Student: The target is chloroplastic NAD(P)H-quinone oxidoreductase subunit I: MAKGYIIIDVDECKGCNLCTSYCPVSILKLDDTKTNKRGYTPLMVTEPEKCIACAFCATMCPDSVITVERYIKEAK

The starting antibody Fv, with heavy (HC) and light (LC) chains each numbered sequentially, is: VH: QITLKESGPTLVKPTQTLTLTCTFSGFSIDTSGIINSWIRQPPGKALEWLASILHEGVKVNNPSLKSRLTVTKDTSKNQVVLTMTNMDPVDTATYYCARLLMGYDGEAGIDVWGQGTLVTVSS VL: DIQMTQSPSSLSTSVGDRVTITCRASQGIDDFLAWYQQKPGKAPKLLIYAADDLESGVASRFSGSGSGTDFTFTISSLQPEDVATYFCQQVFNPSLTFGQGTKLEIK

Predicted structure:
Amino acid sequence: MAKGYIIIDVDECKGCNLCTSYCPVSILKLDDTKTNKRGYTPLMVTEPEKCIACAFCATMCPDSVITVERYIKEAK
Amino acid sequence: QITLKESGPTLVKPTQTLTLTCTFSGFSIDTSGIINSWIRQPPGKALEWLASILHEGVKVNNPSLKSRLTVTKDTSKNQVVLTMTNMDPVDTATYYCARLLMGYDGEAGIDVWGQGTLVTVSS
Amino acid sequence: DIQMTQSPSSLSTSVGDRVTITCRASQGIDDFLAWYQQKPGKAPKLLIYAADDLESGVASRFSGSGSGTDFTFTISSLQPEDVATYFCQQVFNPSLTFGQGTKLEIK
């Protein structure tokens, strides 16, 4: 069960591929089936159910196109 | 059994380059969700994170030390190597290698530490 | 970078007392906080991950709570073997920052 999800500003992504290497659970890649409005291959999430909602990808994105949101954790 | 062991010099002169090797046993350093980190602790002082290398080989350095630090890995030897340039007496510390888990199953912490190696920087 | 501020920096108390140590993050880190125990001359040992999850093999008198920016570490009844320095650490972003530590002693 995913702890959260990733919002990508696809049209502002320049396809630099930095964030894909920094994901600890390896769920990011460039989507080679698409070209965004800027002419780049944008980022995609391959296995969104595995997201742990950390800040690694967002921290490493030089274009600040990634936002990570956490689902609400139930009280124990 | 999982173990991490630091190896390298224990005495370094100022301006010299320190090279430390961490040898991992019982798991592969290429395992997804594992981050290999170097942490130091001056005598009687707080822990300071130095650098990390992820399973895919990408690196993150402490920005206060970034120009001095290089971290690499050798998957065939299951080793991670830290190089720190221009050593100064203030860099005298115990240096630890560490295994950080960032796995899907909720683990988020350093579950295994090396024993640490004291590196003294003096003339 | 995310700064982690621990309080108190040192604490001296009696066997059987309840011990509380706090850790504050300079920005929200959700539950990406770990607590470590370090006995003199030894490497740190993970006690608590994900702010409130007890690591396997760790005594039940240890607990953690908090989310976001404010976190608490508790020893319900202090034992002589708990003399150590305790550290928090954020693992929310790659800079892996530690708190300054809290040195715990017995009166």
């Amino acid at each position: 069960m995913a702890k959260g999800y990733i919002i990508i500003d696809v049209d502002e992504c320049k396809g630099c591929n930095l964030c894909t290497s920094y994901c600890p659970v390896s769920i990011l890649k460039l989507d080679d089936t698409k070209t965004n409005k800027r002419g780049y291959t944008p980022l995609m999430v391959t296995e969104p159910e595995k997201c742990i909602a950390c800040a690694f990808c967002a921290t490493m994105c030089p274009d600040s196109v990634i936002t990570v949101e956490r689902y609400i954790k139930e009280a124990k | 059994q999982i173990t991490l062991k630091e190896s390298g010099p224990t005495l370094v002169k100022p301006t010299q380059t320190l090279t430390l090797t961490c040898t991992f046993s019982g798991f592969s350093i290429d395992t997804s969700g594992i981050i290999n980190s170097w942490i130091r602790q001056p005598p009687g002082k707080a822990l300071e994170w130095l650098a990390s290398i992820l399973h895919e080989g990408v690196k993150v350095n402490n920005p206060s030390l970034k120009s001095r630090l290089t971290v690499t890995k050798d998957t065939s030897k299951n080793q991670v190597v830290l190089t720190m340039t221009n050593m100064d007496p203030v860099d005298t510390a115990t240096y630890y290698c560490a295994r950080l888990l960032m796995g899907y199953d909720g683990e988020a912490g350093i579950d295994v530490w090396g024993q640490g190696t004291l590196v003294t920087v003096s003339s | 970078d995310i700064q982690m501020t621990q309080s108190p920096s040192s604490l001296s108390t009696s066997v059987g007392d309840r011990v509380t140590i706090t850790c504050r993050a300079s920005q929200g880190i959700d539950d990406f906080l770990a607590w470590y125990q370090q006995k003199p001359g030894k490497a740190p040992k993970l006690l608590i991950y994900a702010a409130d999850d007890l690591e396997s093999g760790v005594a039940s008198r240890f607990s953690g709570s908090g989310s976001g920016t404010d976190f608490t570490f508790t020893i319900s009844s202090l034992q002589p073997e708990d003399v150590a320095t305790y550290f928090c650490q954020q693992v929310f972003n790659p800079s892996l920052t530690f708190g300054q530590g809290t040195k715990l002693e017995i009166k």

Tutor: All structures and effects here come from computation, not from experiment.

Student: In round one, do HC E56H and HC V60I together favour binding or disfavour it?

Tutor: They are predicted to disfavour it. In the starting CDR-H2, E56 hydrogen-bonds to target S26 and V60 rests against target Y22. The variant cannot be placed reliably on the target, and neither mutation can be blamed alone. The starting design remains our template.

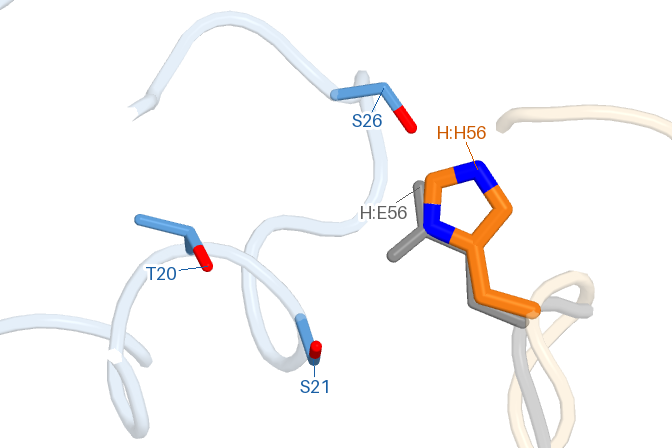
HC E56H is shown near target T20, S21 and S26, with the old side chain gray, the new one orange and target residues blue. These views use one predicted model apiece and draw its polar contacts as dashes; the text counts only contacts that most of the models share.

Student: How does LC F92T compare with the template?

Tutor: Binding is likely impaired, so the mutation is dropped. This CDR-L3 phenylalanine lies against target C54 and A55, and its backbone hydrogen-bonds to that of A55. Threonine yields no dependable bound structure, perhaps because its small, polar side chain cannot replace the ring.

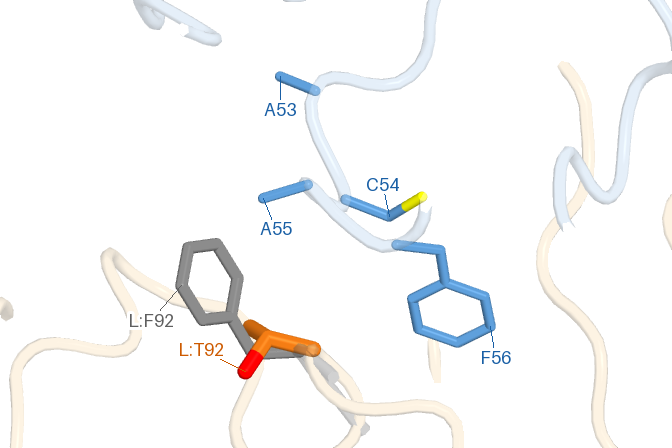
LC F92T is shown with target A53, C54, A55 and F56.

Student: Would you expect HC L101I to loosen the binder's hold?

Tutor: No, the predicted hold is about the same. Neither side chain keeps a consistent contact with the target from this CDR-H3 position, which may explain the tolerance. The template retains leucine.

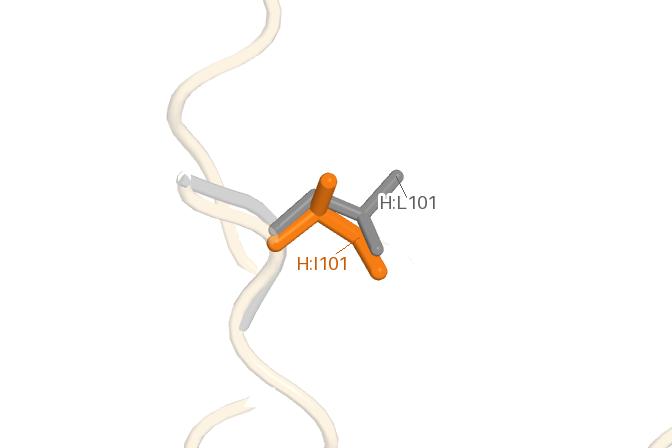
HC L101I is shown, with no target residue close enough to draw.

Student: Does pairing LC F32H with LC F92W compromise recognition?

Tutor: Yes, predicted recognition suffers, and both phenylalanines stay. F32 in CDR-L1 covers target I52, A53 and C54, adjoining the patch under LC F92. A more polar histidine or a bulkier tryptophan might upset that fit, but there is no trustworthy model of the complex to check.

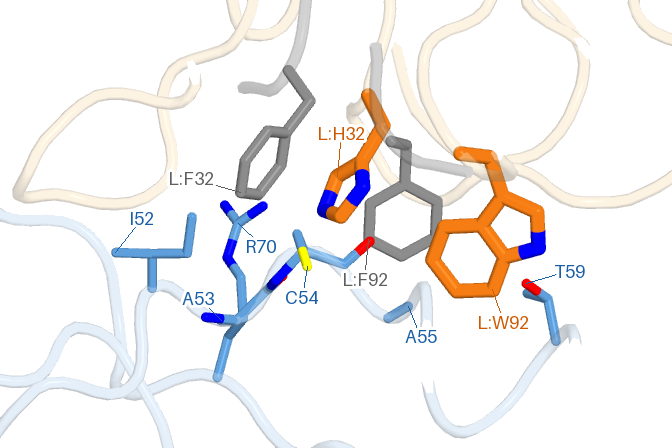
LC F32H and LC F92W appear with target I52 through A55, T59 and R70.

Student: Is HC G103T with LC D30N bad news for binding?

Tutor: No, the prediction is good news, and both enter the template. LC N30 keeps aspartate's contact with target R70 and adds a hydrogen bond to the target's A53 backbone, plausibly because an amide can donate one. HC T103 only grazes target V25 and I52, where glycine grazed I52. Elsewhere, LC D31 gains a salt bridge to target K3, and HC E56 shifts its hydrogen bond from target S26 to S21. The credit belongs to the pair.

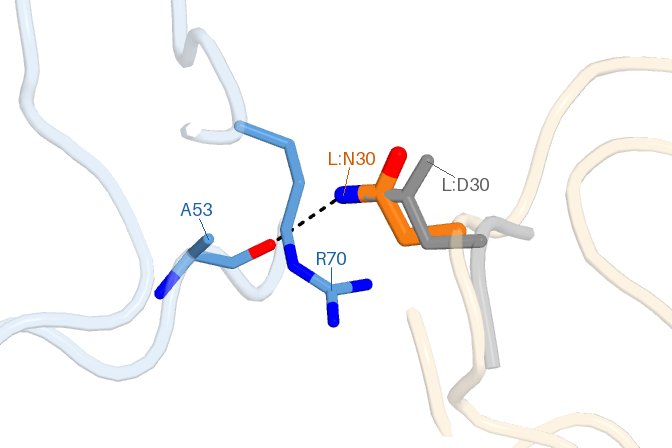
LC D30N is shown with target A53 and R70.

Student: In short, what is the expected effect of HC L54N?

Tutor: It is expected to diminish binding, so leucine stays. Both residues contact target Y22 from CDR-H2, and asparagine adds a hydrogen bond to the target's S21 backbone. Some neighbours gain contacts too, but HC K59 loses its backbone hydrogen bond to target Y22, HC M102 leaves target C54, and the salt bridge to target K3 disappears. Those losses may outweigh the gains.

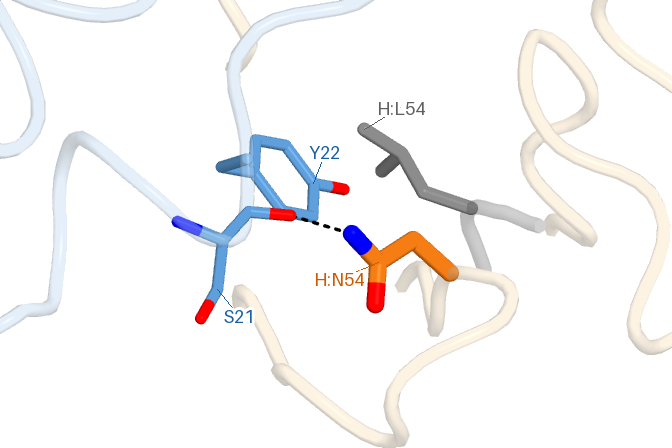
HC L54N is shown beside target S21 and Y22.

Student: Do HC V58I and LC F32N favour binding or disfavour it?

Tutor: They strongly disfavour it in the prediction, and neither is kept. HC I58 touches target S21 and Y22 just as valine does. LC N32 trades the ring's packing across target I52, A53 and C54 for a hydrogen bond to the A53 backbone. Despite new contacts elsewhere, LC N30, HC E56 and HC K59 lose hydrogen bonds. The missing ring is a reasonable suspect, though this round cannot isolate it.

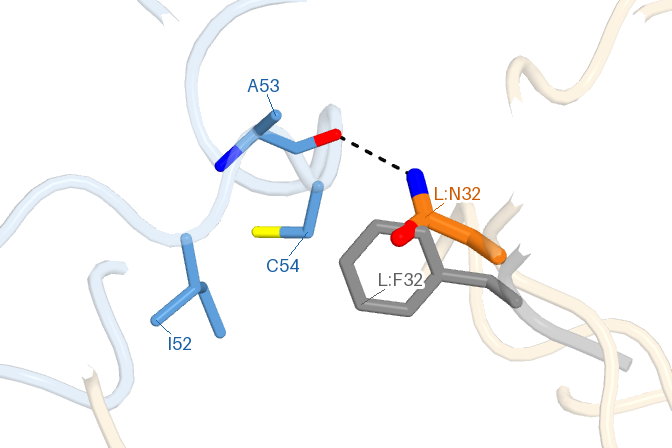
LC F32N is shown with target I52, A53 and C54.

Student: How does LC F32V alone compare with the template?

Tutor: Binding is likely impaired, and F32 stays. Valine only brushes target I52, A53 and C54. HC Y104 also loses a hydrogen bond to the target's M1 backbone, and LC P94 loses contact with target M60. Being nonpolar seems insufficient here without the ring's reach.

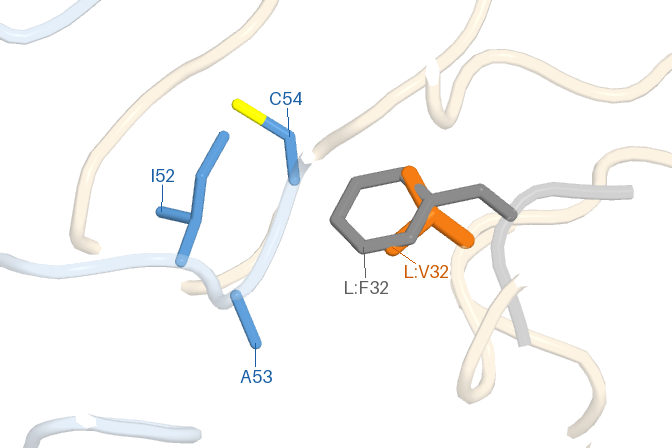
LC F32V is shown with target I52, A53 and C54.

Student: Would HC H55W with LC N30D loosen the hold?

Tutor: Yes, the modelled hold loosens, leaving the template unchanged. In CDR-H2, tryptophan leans on target S26 without histidine's hydrogen bond. The restored LC D30 forms a salt bridge with target R70 but gives up the bond to target A53. Either exchange could be costly.

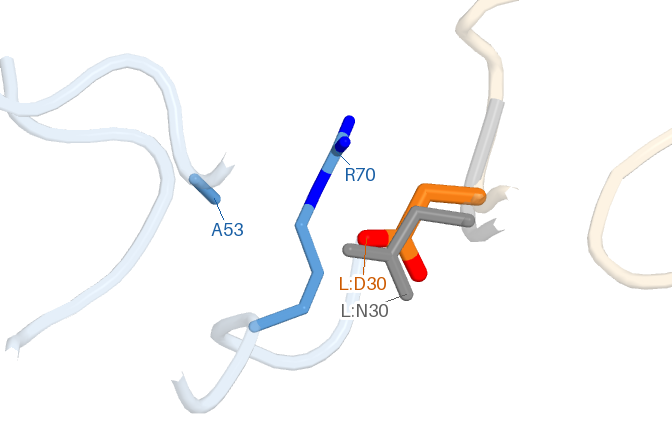
LC N30D is shown with target A53 and R70.

Student: Does HC S32V compromise recognition?

Tutor: No, predicted recognition improves, and valine joins the template. The CDR-H1 serine hardly reaches target P24 and S26, whereas valine settles against target V25. HC I35 also gains contact with target P24. A nonpolar side chain seems better matched to this hydrophobic stretch of loop.

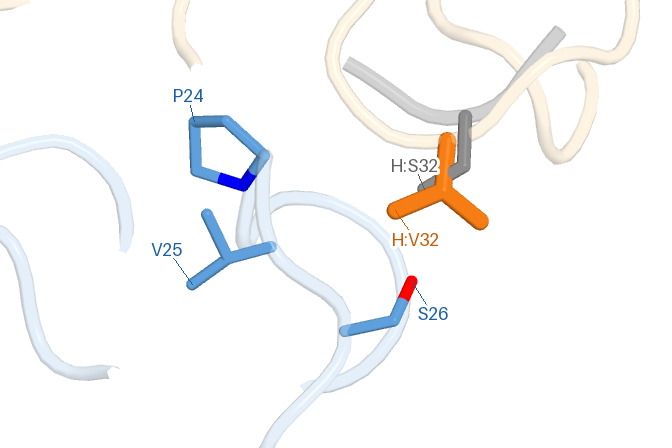
HC S32V is shown with target P24, V25 and S26.

Student: Is HC M102K bad news for binding?

Tutor: Yes, the prediction is very bad news, so methionine stays. From CDR-H3 it nestles among target P24, I52, C54 and F56. Lysine gives no reliable binding arrangement, probably because burying a charge among those nonpolar residues is expensive.

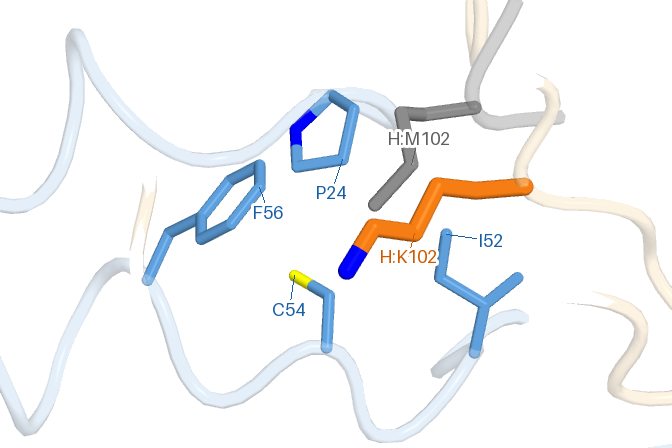
HC M102K is shown among target P24, I52, C54 and F56.

Student: Briefly, what should HC V58G do to binding?

Tutor: It is expected to enhance binding, and it is carried forward. Valine's packing against target S21 and Y22 gives way to a hydrogen bond between the glycine and S21 backbones. HC L54 also reaches target F56. Removing the side chain may let CDR-H2 sit closer to the helix, outweighing the hydrogen bonds lost from HC E56 to target S21 and from LC N30 to target A53.

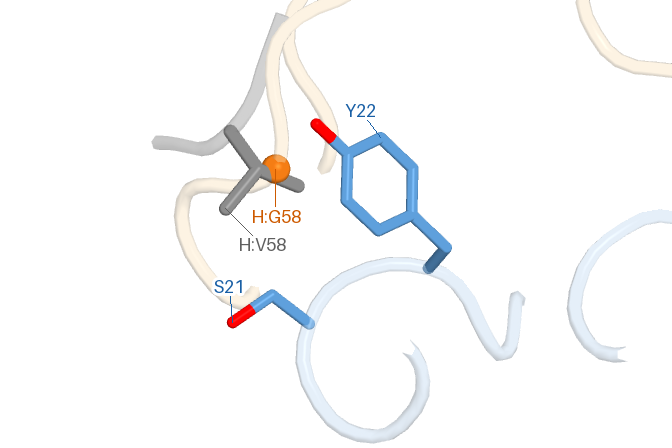
HC V58G is shown beside target S21 and Y22.

Student: How does LC F92M fare against this template?

Tutor: Binding is likely impaired, so it is set aside. Methionine merely skims target C54, A55 and F56, and the backbone hydrogen bond to A55 is gone. A flexible chain apparently substitutes poorly for a flat ring.

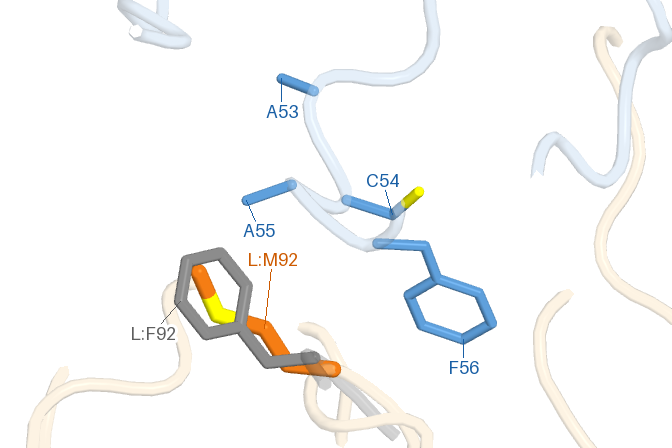
LC F92M is shown with target A53, C54, A55 and F56.

Student: Would you expect LC F92Y to loosen the hold?

Tutor: No, the computed hold is essentially unchanged, and the template keeps F92. Tyrosine preserves both the packing against target C54 and A55 and the backbone hydrogen bond. This suggests that the shared ring matters and the hydroxyl adds little.

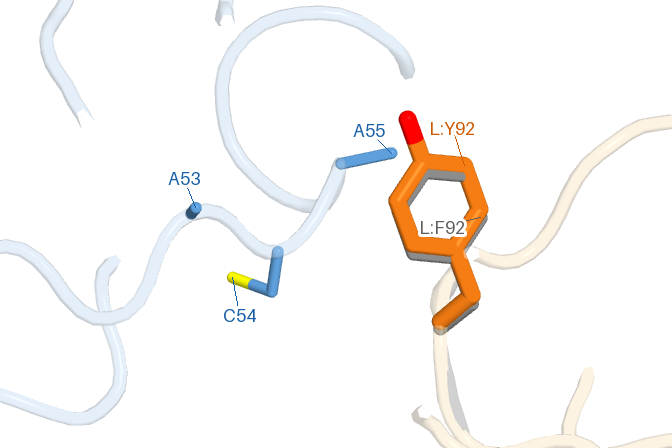
LC F92Y is shown with target A53, C54 and A55.

Student: Does HC H55W on its own compromise recognition?

Tutor: Yes, predicted recognition is compromised, so histidine stays. It contacts target P24 and hydrogen-bonds to target S26, while tryptophan only rests against S26. HC E56 loses its bond to S26 as well. LC N30 regains its bond to target A53 and LC D52 forms a salt bridge with target K76, but these apparently cannot compensate.

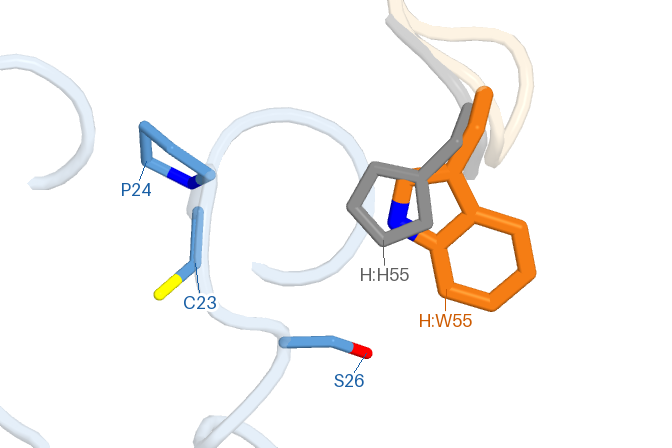
HC H55W is shown with target C23, P24 and S26.

Student: Which design ranks best overall?

Tutor: The template carrying HC S32V, HC V58G, HC G103T and LC D30N, which has a confidently modelled interface and is predicted to bind far better than the start: VH: QITLKESGPTLVKPTQTLTLTCTFSGFSIDTVGIINSWIRQPPGKALEWLASILHEGGKVNNPSLKSRLTVTKDTSKNQVVLTMTNMDPVDTATYYCARLLMTYDGEAGIDVWGQGTLVTVSS VL: DIQMTQSPSSLSTSVGDRVTITCRASQGINDFLAWYQQKPGKAPKLLIYAADDLESGVASRFSGSGSGTDFTFTISSLQPEDVATYFCQQVFNPSLTFGQGTKLEIK

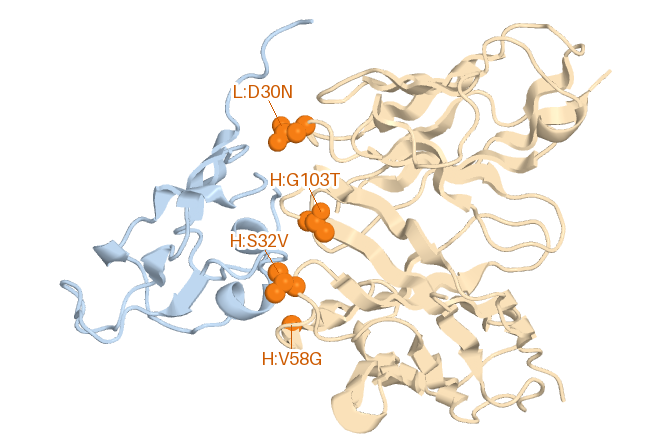
The final complex shows the target in pale blue and the binder in pale orange, with side chains that differ from the start as orange spheres.

Student: What does this target want from a binder?

Tutor: The predictions favour a nonpolar centre: methionine at HC 102 among target P24, I52, C54 and F56, phenylalanine at LC 32 over target I52 to C54, and phenylalanine or tyrosine at LC 92 against target C54 and A55. Around it they favour valine at HC 32 for target V25, glycine at HC 58 for the target's S21 backbone, and histidine at HC 55 for a hydrogen bond to target S26. HC T103 and LC N30 are supported only as a pair.

They disfavour lysine at HC 102, asparagine at HC 54, tryptophan at HC 55, and losing the ring at LC 32 or LC 92. An added hydrogen bond is no guarantee of better predicted binding when existing contacts are lost along the way.